Mutations in a minibinder directed at Dscam2

The starting design was a 90-residue minibinder modelled against Down syndrome cell adhesion molecule-like protein Dscam2 from Araneoidea. All structures and binding outcomes described here were computed, and none was measured.

Target sequence: MRVLGFWMAFRSSNSPTPMFFFISIDIMAEYPSNDVIKGPTFVNEPPNDITFLNTYGTIIPCSATGHPNPTVTWRTEDGTVVVNVPGLRHVRWDGSLDFPPFSQEDFRKDVHTAVYRCVAMNTAGILGSRDVRVRADVKFTIRHLIRKIAHDFHSETGLTNGTDPL

Starting binder sequence: LEEILEPIRQMLSKENGPISMEIEEDENDEEAELIFKNENGEPLLTLKAERDGDIVVFILTNDELGEPRYRFILTSDGEMIVEELSGAEQ

A model of the two together, with the target as the first chain:
């Protein structure tokens, strides 16, 4: 892999005079480095409070530096690793927490109104962010709400005249 | 929306006959009514929903007494605030 040629003088055990040799050395030899390991430090730490409209969604960045490069994960308030929920919440390849746009019927309180924490980790240590209170605001349509109440009442009782008003 | 359905169930539990429902909506999605009627078509309860900025306010009225009984406030984060009323609200 490596071959570098240079002149070196050294003294053998049986010679009173130095001998000059062309010596190939492997400069890929490992040495200690001043920056061999370095614990995580946040570059982008998420804020304590984030609100977003369901129609736009949001992406919450979290990034850190360190050596080796830290990995970023997300935790819920109880320390459980964030799992992806299709269409509602996922952790991006870059470590960001992504809440895609969603319709009002897909609102989930345990996803869209919850406290999260970003965690950066490498071999030198673990660093957690401040708590991130996420709240999705939903613009409700009155027509949908009223029709849903009527539908749910009808399905429970069966006392209407065979079909709901829709 | 169980917070709205439960009072409706309880207030209609005294009704022994079939109950029909009628919905009246406006074109601008600013208000709507759900009207529960007896077999004679007489109103028993009316649930009126109105938009107030980013929130929706529901008023549940006992039509037999002409008295509002509950106010429900649906906030933009999906929380429901329930207030039992003891008098007419305008």
């Amino acid at each position: 892999m490596r071959v570098l040629g240079f002149w070196m003088a050294f003294r053998s055990s049986n010679s009173p005079t130095p001998m000059f040799f062309f010596i190939s050395i492997d400069i890929m030899a490992e040495y200690p480095s001043n920056d061999v390991i370095k614990g995580p430090t946040f570059v982008n730490e998420p804020p304590n409070d984030i609100t977003f409209l369901n129609t736009y969604g949001t992406i919450i960045p979290c990034s850190a530096t360190g050596h080796p490069n830290p990995t970023v994960t997300w935790r819920t308030e109880d320390g459980t690793v964030v799992v992806n929920v299709p269409g509602l919440r996922h952790v991006r390849w870059d470590g960001s927490l992504d809440f895609p746009p969603f319709s009002q019927e897909d609102f989930r309180k345990d996803v869209h109104t919850a406290v999260y924490r970003c965690v950066a980790m490498n071999t030198a240590g673990i660093l957690g962010s401040r708590d991130v209170r996420v709240r999705a605001d939903v613009k409700f349509t009155i027509r949908h709400l009223i029709r849903k109440i009527a539908h749910d009442f009808h399905s429970e009782t069966g006392l209407t005249n065979g079909t709901d008003p829709l | 929306l169980e917070e709205i359905l439960e009072p409706i169930r309880q207030m209609l539990s005294k009704e022994n006959g079939p109950i029909s429902m009628e919905i009246e909506e406006d074109e601008n999605d600013e208000e709507a009514e759900l009207i529960f009627k007896n077999e004679n078509g007489e109103p028993l309860l009316t649930l009126k929903a109105e938009r107030d900025g980013d929130i929706v306010v529901f008023i549940l009225t006992n039509d037999e007494l002409g008295e509002p009984r509950y106010r429900f406030i649906l906030t933009s984060d999906g929380e429901m605030i329930v207030e039992e009323l003891s008098g007419a609200e305008q």

The binder's first helix and the face of its sheet lay around a target helix running from I142 to T157. Binder residues including L5, I8, I23, L34 and V56 met that helix's nonpolar side, formed by target I142, L145, I146, I149, A150 and F153. Binder E25 formed salt bridges with target R143 and R147, while the binder loop containing S76 and D77 reached target R135 to V138. Every mutation below was in the binder and was made on the parent sequence, meaning the best design up to that point.

Trial 1. L5Y and P18L were made together. L5, in the first helix, had rested against target F153, and loop residue P18 had grazed target L159. The double mutant was predicted to match the parent sequence in binding and was not kept. Y5 reached target I149, D152 and F153 and hydrogen-bonded to D152, while L18 found no steady partner. Binder L1 lost its hold on target L145 and I149, which may have offset the tyrosine's gains.

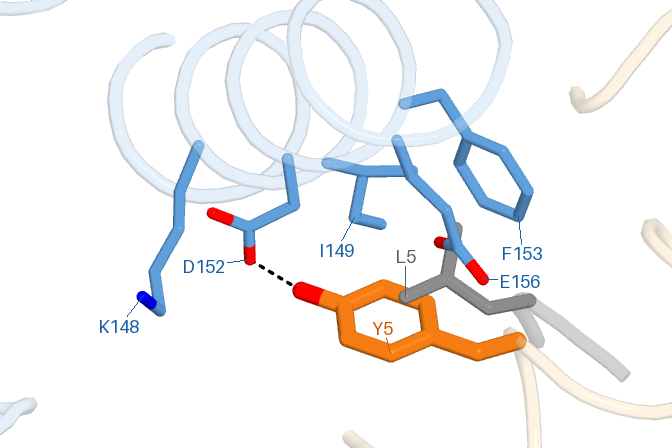
L5Y near target I149, D152 and F153, with the old side chain in gray, the new one in orange and target residues in blue. In every panel, a dashed line is a polar contact in that particular model; only those that persist from model to model count as bonds in the text.

Trial 2. D29E lengthened a loop aspartate that had touched target T141 and I142 and hydrogen-bonded to the backbone of I142 and R143. With it in place, predicted binding was worse, and the parent sequence stood. The variant could not be placed confidently on the target. The aspartate probably capped the free backbone NH groups at the start of the target helix, a geometry that an extra methylene would disturb.

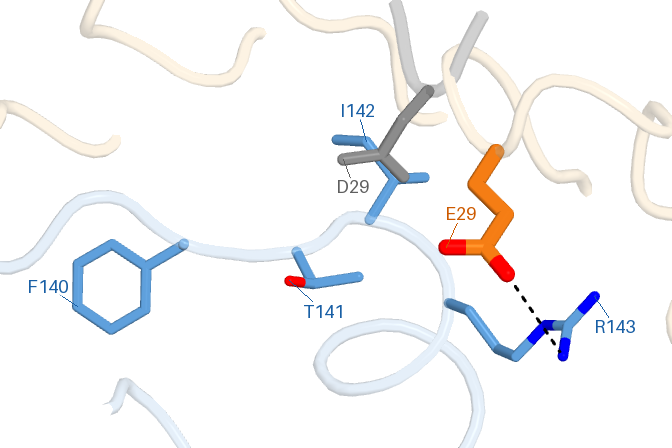
D29E beside target T141, I142 and R143.

Trial 3. V56S replaced a fourth-strand valine that had contacted target I142 and L145. The predicted affinity trailed that of the parent sequence, and the mutation was dropped. No reliable binding pose emerged. A small, polar serine presumably covered these hydrophobic side chains poorly, and it also favors a strand less than valine does.

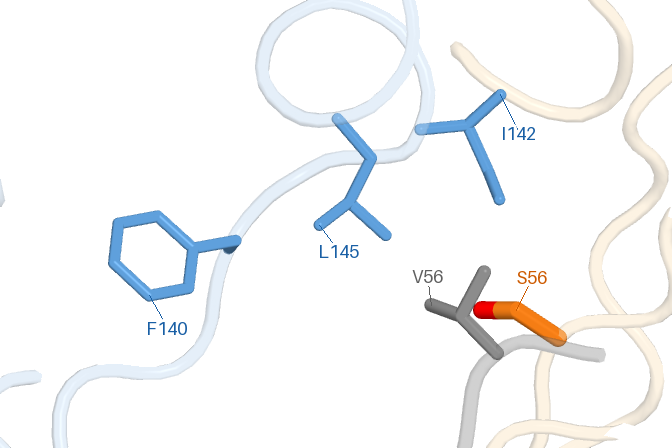
V56S beside target F140, I142 and L145.

Trial 4. M11Q altered a first-helix residue that had no consistent contact with the target. The binder carrying it was computed to bind about as well as the parent sequence, which was retained. Q11 also stayed clear of the target, which likely explained the indifference.

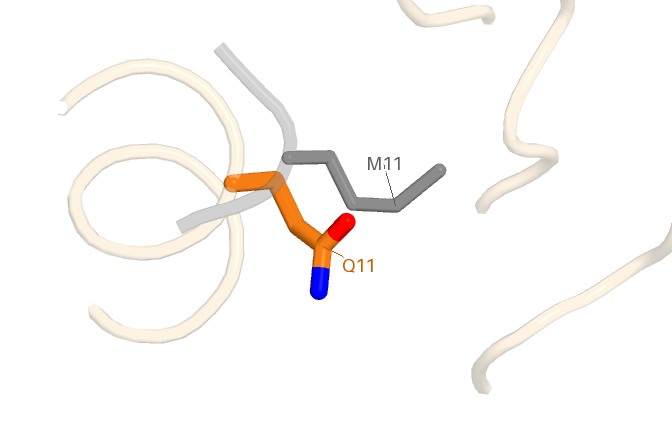
M11Q, with no target residue close enough to be drawn.

Trial 5. R9Q, E25D and E30Y were combined. Helix residue R9 had paired with target E156, strand residue E25 with target R143 and R147, and loop residue E30 had brushed target I142. With all three in place, expected binding was about the same, and none was carried forward. Q9 gave up its salt bridge and lay against target F153 and T157, D25 preserved the arginine pairings, and Y30 remained marginal. The shorter acid apparently sufficed for the flexible arginines.

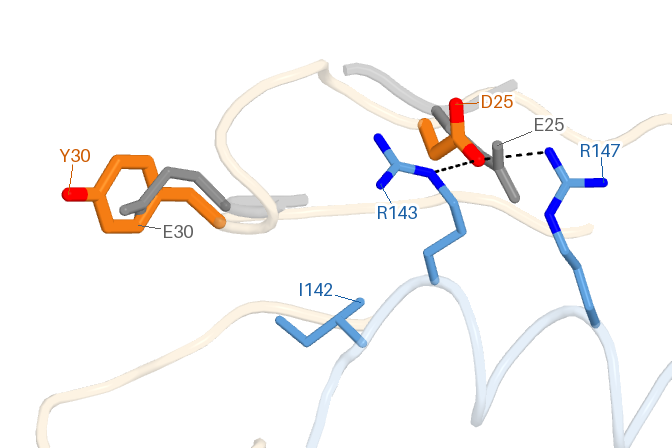
E25D and E30Y near target I142, R143 and R147.

Trial 6. L74F enlarged a fifth-strand residue that had sat against target F140 and L145. The modelled affinity roughly equalled that of the parent sequence, so leucine stayed. F74 touched the same residues, suggesting that the site had room for a ring but offered it nothing extra.

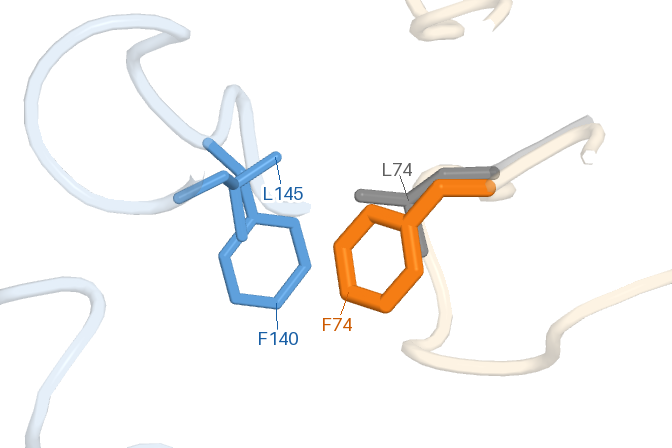
L74F beside target F140 and L145.

Trial 7. S76H changed a loop serine that had contacted target D137 and shared a backbone hydrogen bond with target V138. The variant was predicted to bind on a par with the parent sequence and was set aside. H76 lost those contacts but leaned on target R135 and hydrogen-bonded to it, plausibly an even exchange.

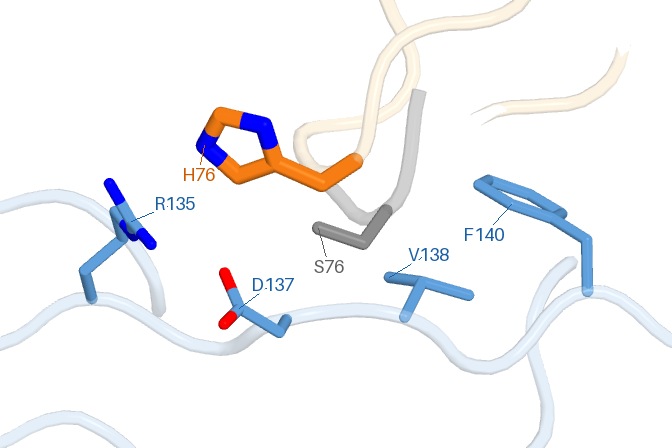
S76H near target R135, D137 and V138.

Trial 8. I8L, D77F and E79D were introduced together. Helix residue I8 had met target F153, loop residue D77 had met target R135, and sixth-strand E79 had only skimmed target K109. With these in place, the binder was predicted to bind better, and it became the parent sequence. L8 stayed on F153, F77 spread across target T51, R135, A136 and D137, and D79 formed a salt bridge with K109. The broader aromatic contact and the new charge pair were both plausible contributors, but no mutation was tested alone.

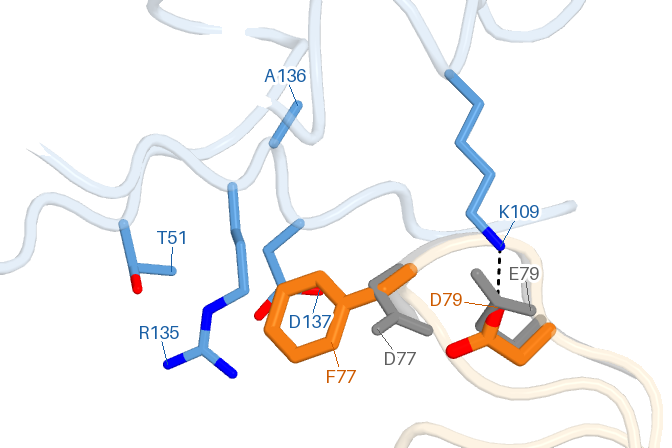
D77F and E79D near target T51, K109, R135, A136 and D137.

Trial 9. D29E was tried on the new parent sequence, where D29 still touched target T141 and I142 and bonded to the backbone of I142 and R143. The computed affinity fell far below that of the parent, and the mutation was rejected. Again the binder had no dependable placement, consistent with a cap that needed aspartate's shorter reach.

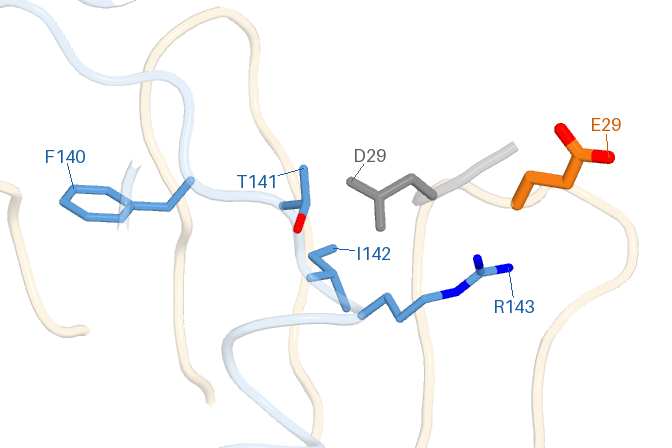
D29E near target T141, I142 and R143, with the variant laid onto the earlier design's pose.

Trial 10. I23L moved the side-chain branch of a first-strand residue that had contacted target I146 and R147. The binder carrying it outperformed the parent sequence in predicted binding and replaced it. L23 touched target I146 and P165, and binder L47 took over from A49 against I146. Leucine's shape may have let the sheet settle more snugly around that residue.

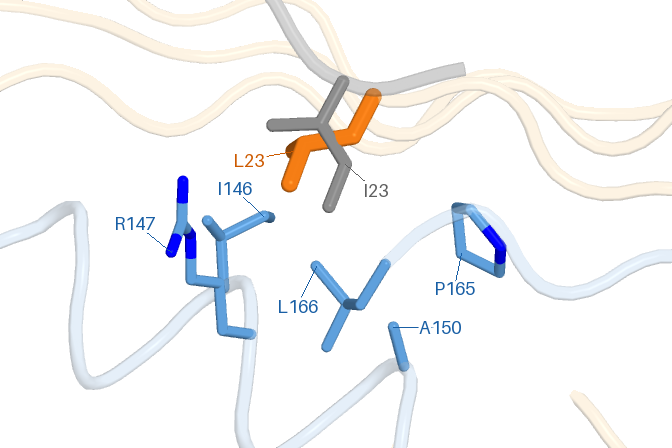
I23L among target I146, R147, A150, P165 and L166.

Trial 11. L1F, L23V and D79E were combined. The terminal L1 had lain against target K148 and I149, L23 against target I146 and P165, and D79 had paired with target K109. With these changes, expected binding was worse, and all were discarded. F1 added target L145, and E79 kept the salt bridge. V23 reached only I146, which binder A49 now touched in place of L47. This reversal of the previous rearrangement made the shorter valine a suspect, although its effect was not isolated.

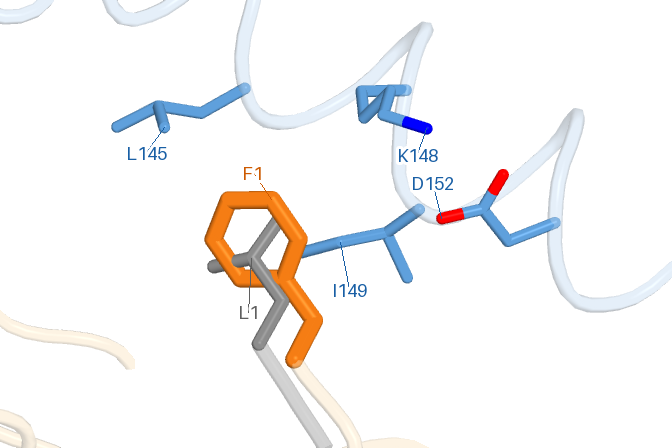
L1F near target L145, K148, I149 and D152.

Trial 12. L1N put a polar residue in place of the leucine that had touched target K148 and I149. The predicted affinity exceeded that of the parent sequence, and the mutation was adopted. N1 made only glancing contact with target D152, while binder M21 registered a contact with target F153. An exposed chain end may have suited asparagine, but the contacts did not clearly explain the gain.

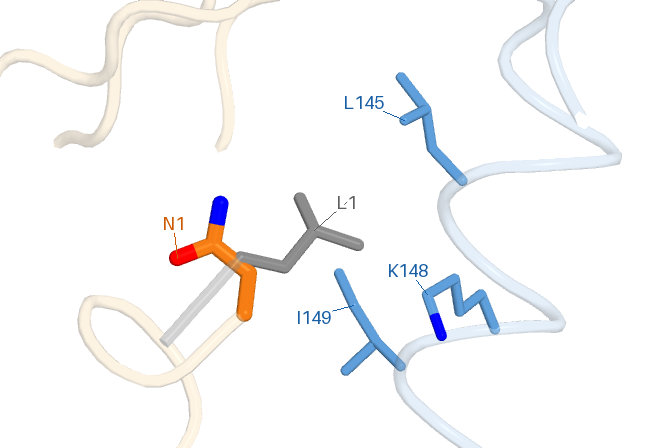
L1N near target L145, K148 and I149.

Trial 13. D29E was paired with S76P. D29 had bonded to the backbone of target I142 and R143, and S76 had hydrogen-bonded to target D137 and the V138 backbone. The double mutant was modelled as binding less well than the parent sequence and was not kept. This time a pose was obtained, in which E29 formed a salt bridge with R143 but made neither of the aspartate's backbone bonds. P76 kept the V138 bond and touched D137 without bonding to it. The lost cap fitted the earlier D29E results, though proline may have contributed.

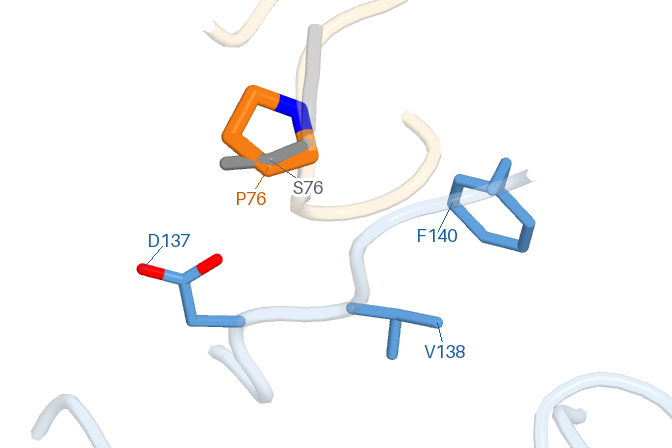
S76P beside target D137, V138 and F140.

Trial 14. L23I, R69A and S76P were made together. L23 had by then contacted target I146, R147 and L166, fifth-strand R69 had no steady partner, and S76 had bonded to target D137 and V138. With all three in place, predicted binding was worse, so the parent sequence remained. I23 exchanged L166 for target P165, A69 stayed away from the interface, and P76 retained only the V138 backbone bond. Undoing I23L and removing the serine hydroxyl could each have been costly.

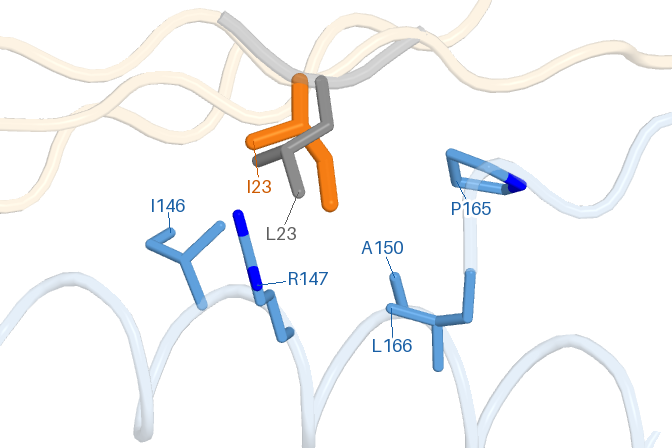
L23I among target I146, R147, P165 and L166.

Trial 15. R9Y was combined with R69A. R9 had formed a salt bridge with target E156, whereas R69 had made no lasting target contact. The computed affinity surpassed that of the parent sequence, and both mutations were carried forward. Y9 lay against target T157 and L159, binder P18 gained target N161, and A69 remained uninvolved. Covering the far end of the target helix may have been worth more than an exposed salt bridge, but an indirect effect of R69A could not be excluded.

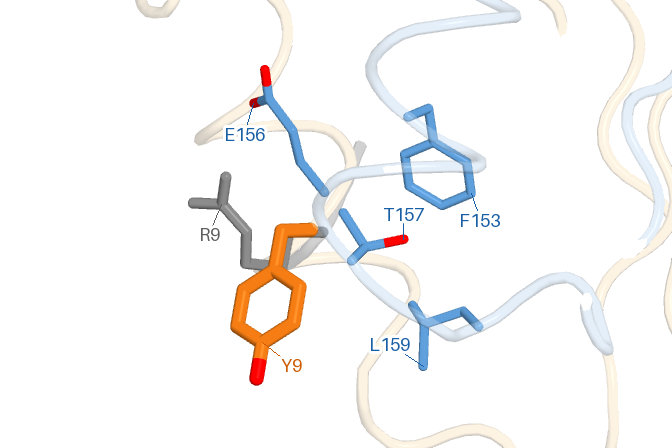
R9Y near target F153, E156, T157 and L159.

Trial 16. T75D placed an acid at a fifth-strand position that had only grazed target F140. The binder carrying it was predicted to outperform the parent sequence and took its place. D75 was just as peripheral. Elsewhere, binder I19 gained target F153 and L23 regained target R147, while contacts of binder M21 with target H154 and binder L74 with target F140 lapsed. These scattered shifts gave no clear reason for the improvement.

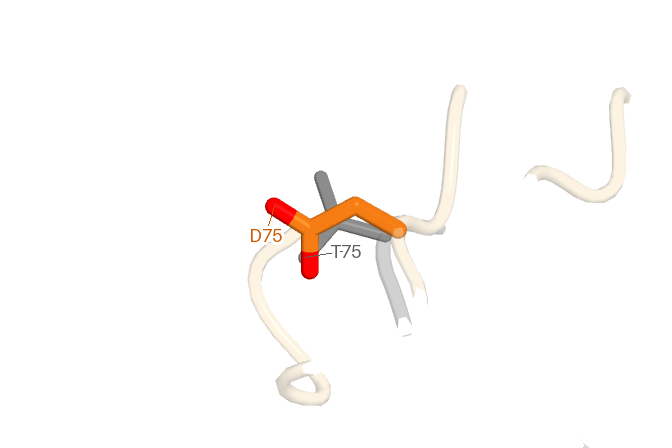
T75D, with no target residue close enough to be drawn.

Trial 17. E30D shortened a loop residue that had lightly touched target I142. With it in place, expected binding was about the same, and the parent sequence was retained. D30 was equally marginal, so side-chain length seemed to matter little here, unlike at neighboring position 29.

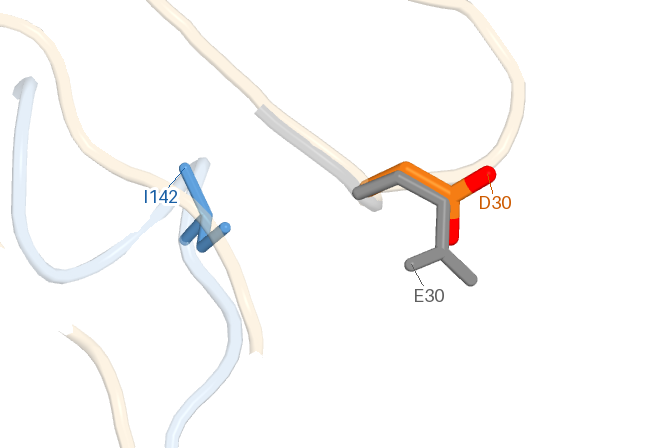
E30D near target I142.

Trial 18. I19H and S76V were combined. Loop residue I19 had contacted target F153 and L159 and shared a backbone hydrogen bond with L159, and S76 had bonded to target D137 and V138. The predicted affinity trailed that of the parent sequence by a wide margin, and both mutations were dropped. H19 had no steady target contact, and binder Y9 shifted from target T157 and L159 to F153. V76 kept the V138 backbone bond but could not hydrogen-bond to D137. A more polar residue at 19 may have released the target's L159 loop, although the two mutations were not separated.

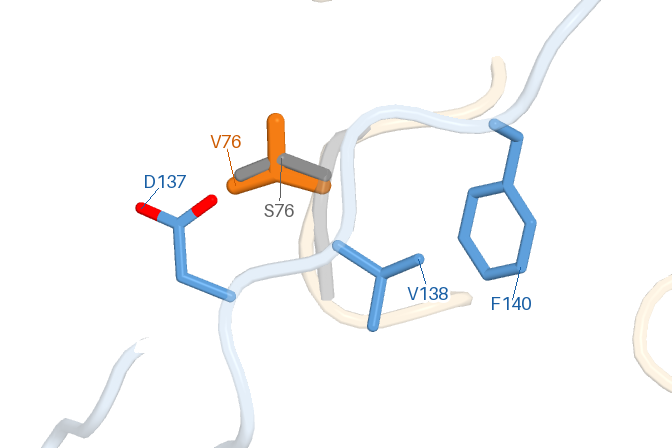
S76V beside target D137, V138 and F140.

The best design overall came from trial 16 and carried L1N, I8L, R9Y, I23L, R69A, T75D, D77F and E79D. It was predicted to bind far better than the starting design, with a confidently modelled interface.

Final binder sequence: NEEILEPLYQMLSKENGPISMELEEDENDEEAELIFKNENGEPLLTLKAERDGDIVVFILTNDELGEPAYRFILDSFGDMIVEELSGAEQ

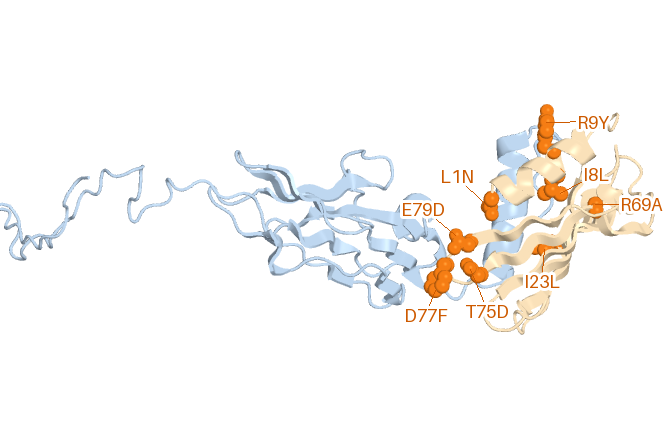
The whole final complex, with the target in pale blue, the binder in pale orange and side chains that differ from the start as orange spheres.

The predictions favored continuous hydrophobic cover for the target helix. Binder V56, F58 and L74 covered target L145, with V56 also meeting I142. Binder L23, L34 and L47 covered target I146, and L5, L8, L12, I19, M21 and F36 surrounded target F153. Leucine was preferred to isoleucine at 23. Among polar contacts, the clearest preference was for aspartate at 29 against the backbone of target I142 and R143, while either acid at 25 could pair with target R143 and R147.

At the edges, the favored designs had tyrosine at 9 and isoleucine at 19 toward target L159, serine at 76 bonding to target D137 and V138, phenylalanine at 77 over target T51 and R135 to D137, and aspartate at 79 opposite target K109. Support for these came largely from combined mutations. Asparagine at 1, which hydrogen-bonded to target D152 in the final model, and aspartate at 75 each helped alone for less evident reasons.

The predictions argued most directly against glutamate at 29 and serine at 56, and more tentatively against histidine at 19, valine at 23, and proline or valine at 76. The substitutions tried at 11, 30 and 74 made little predicted difference.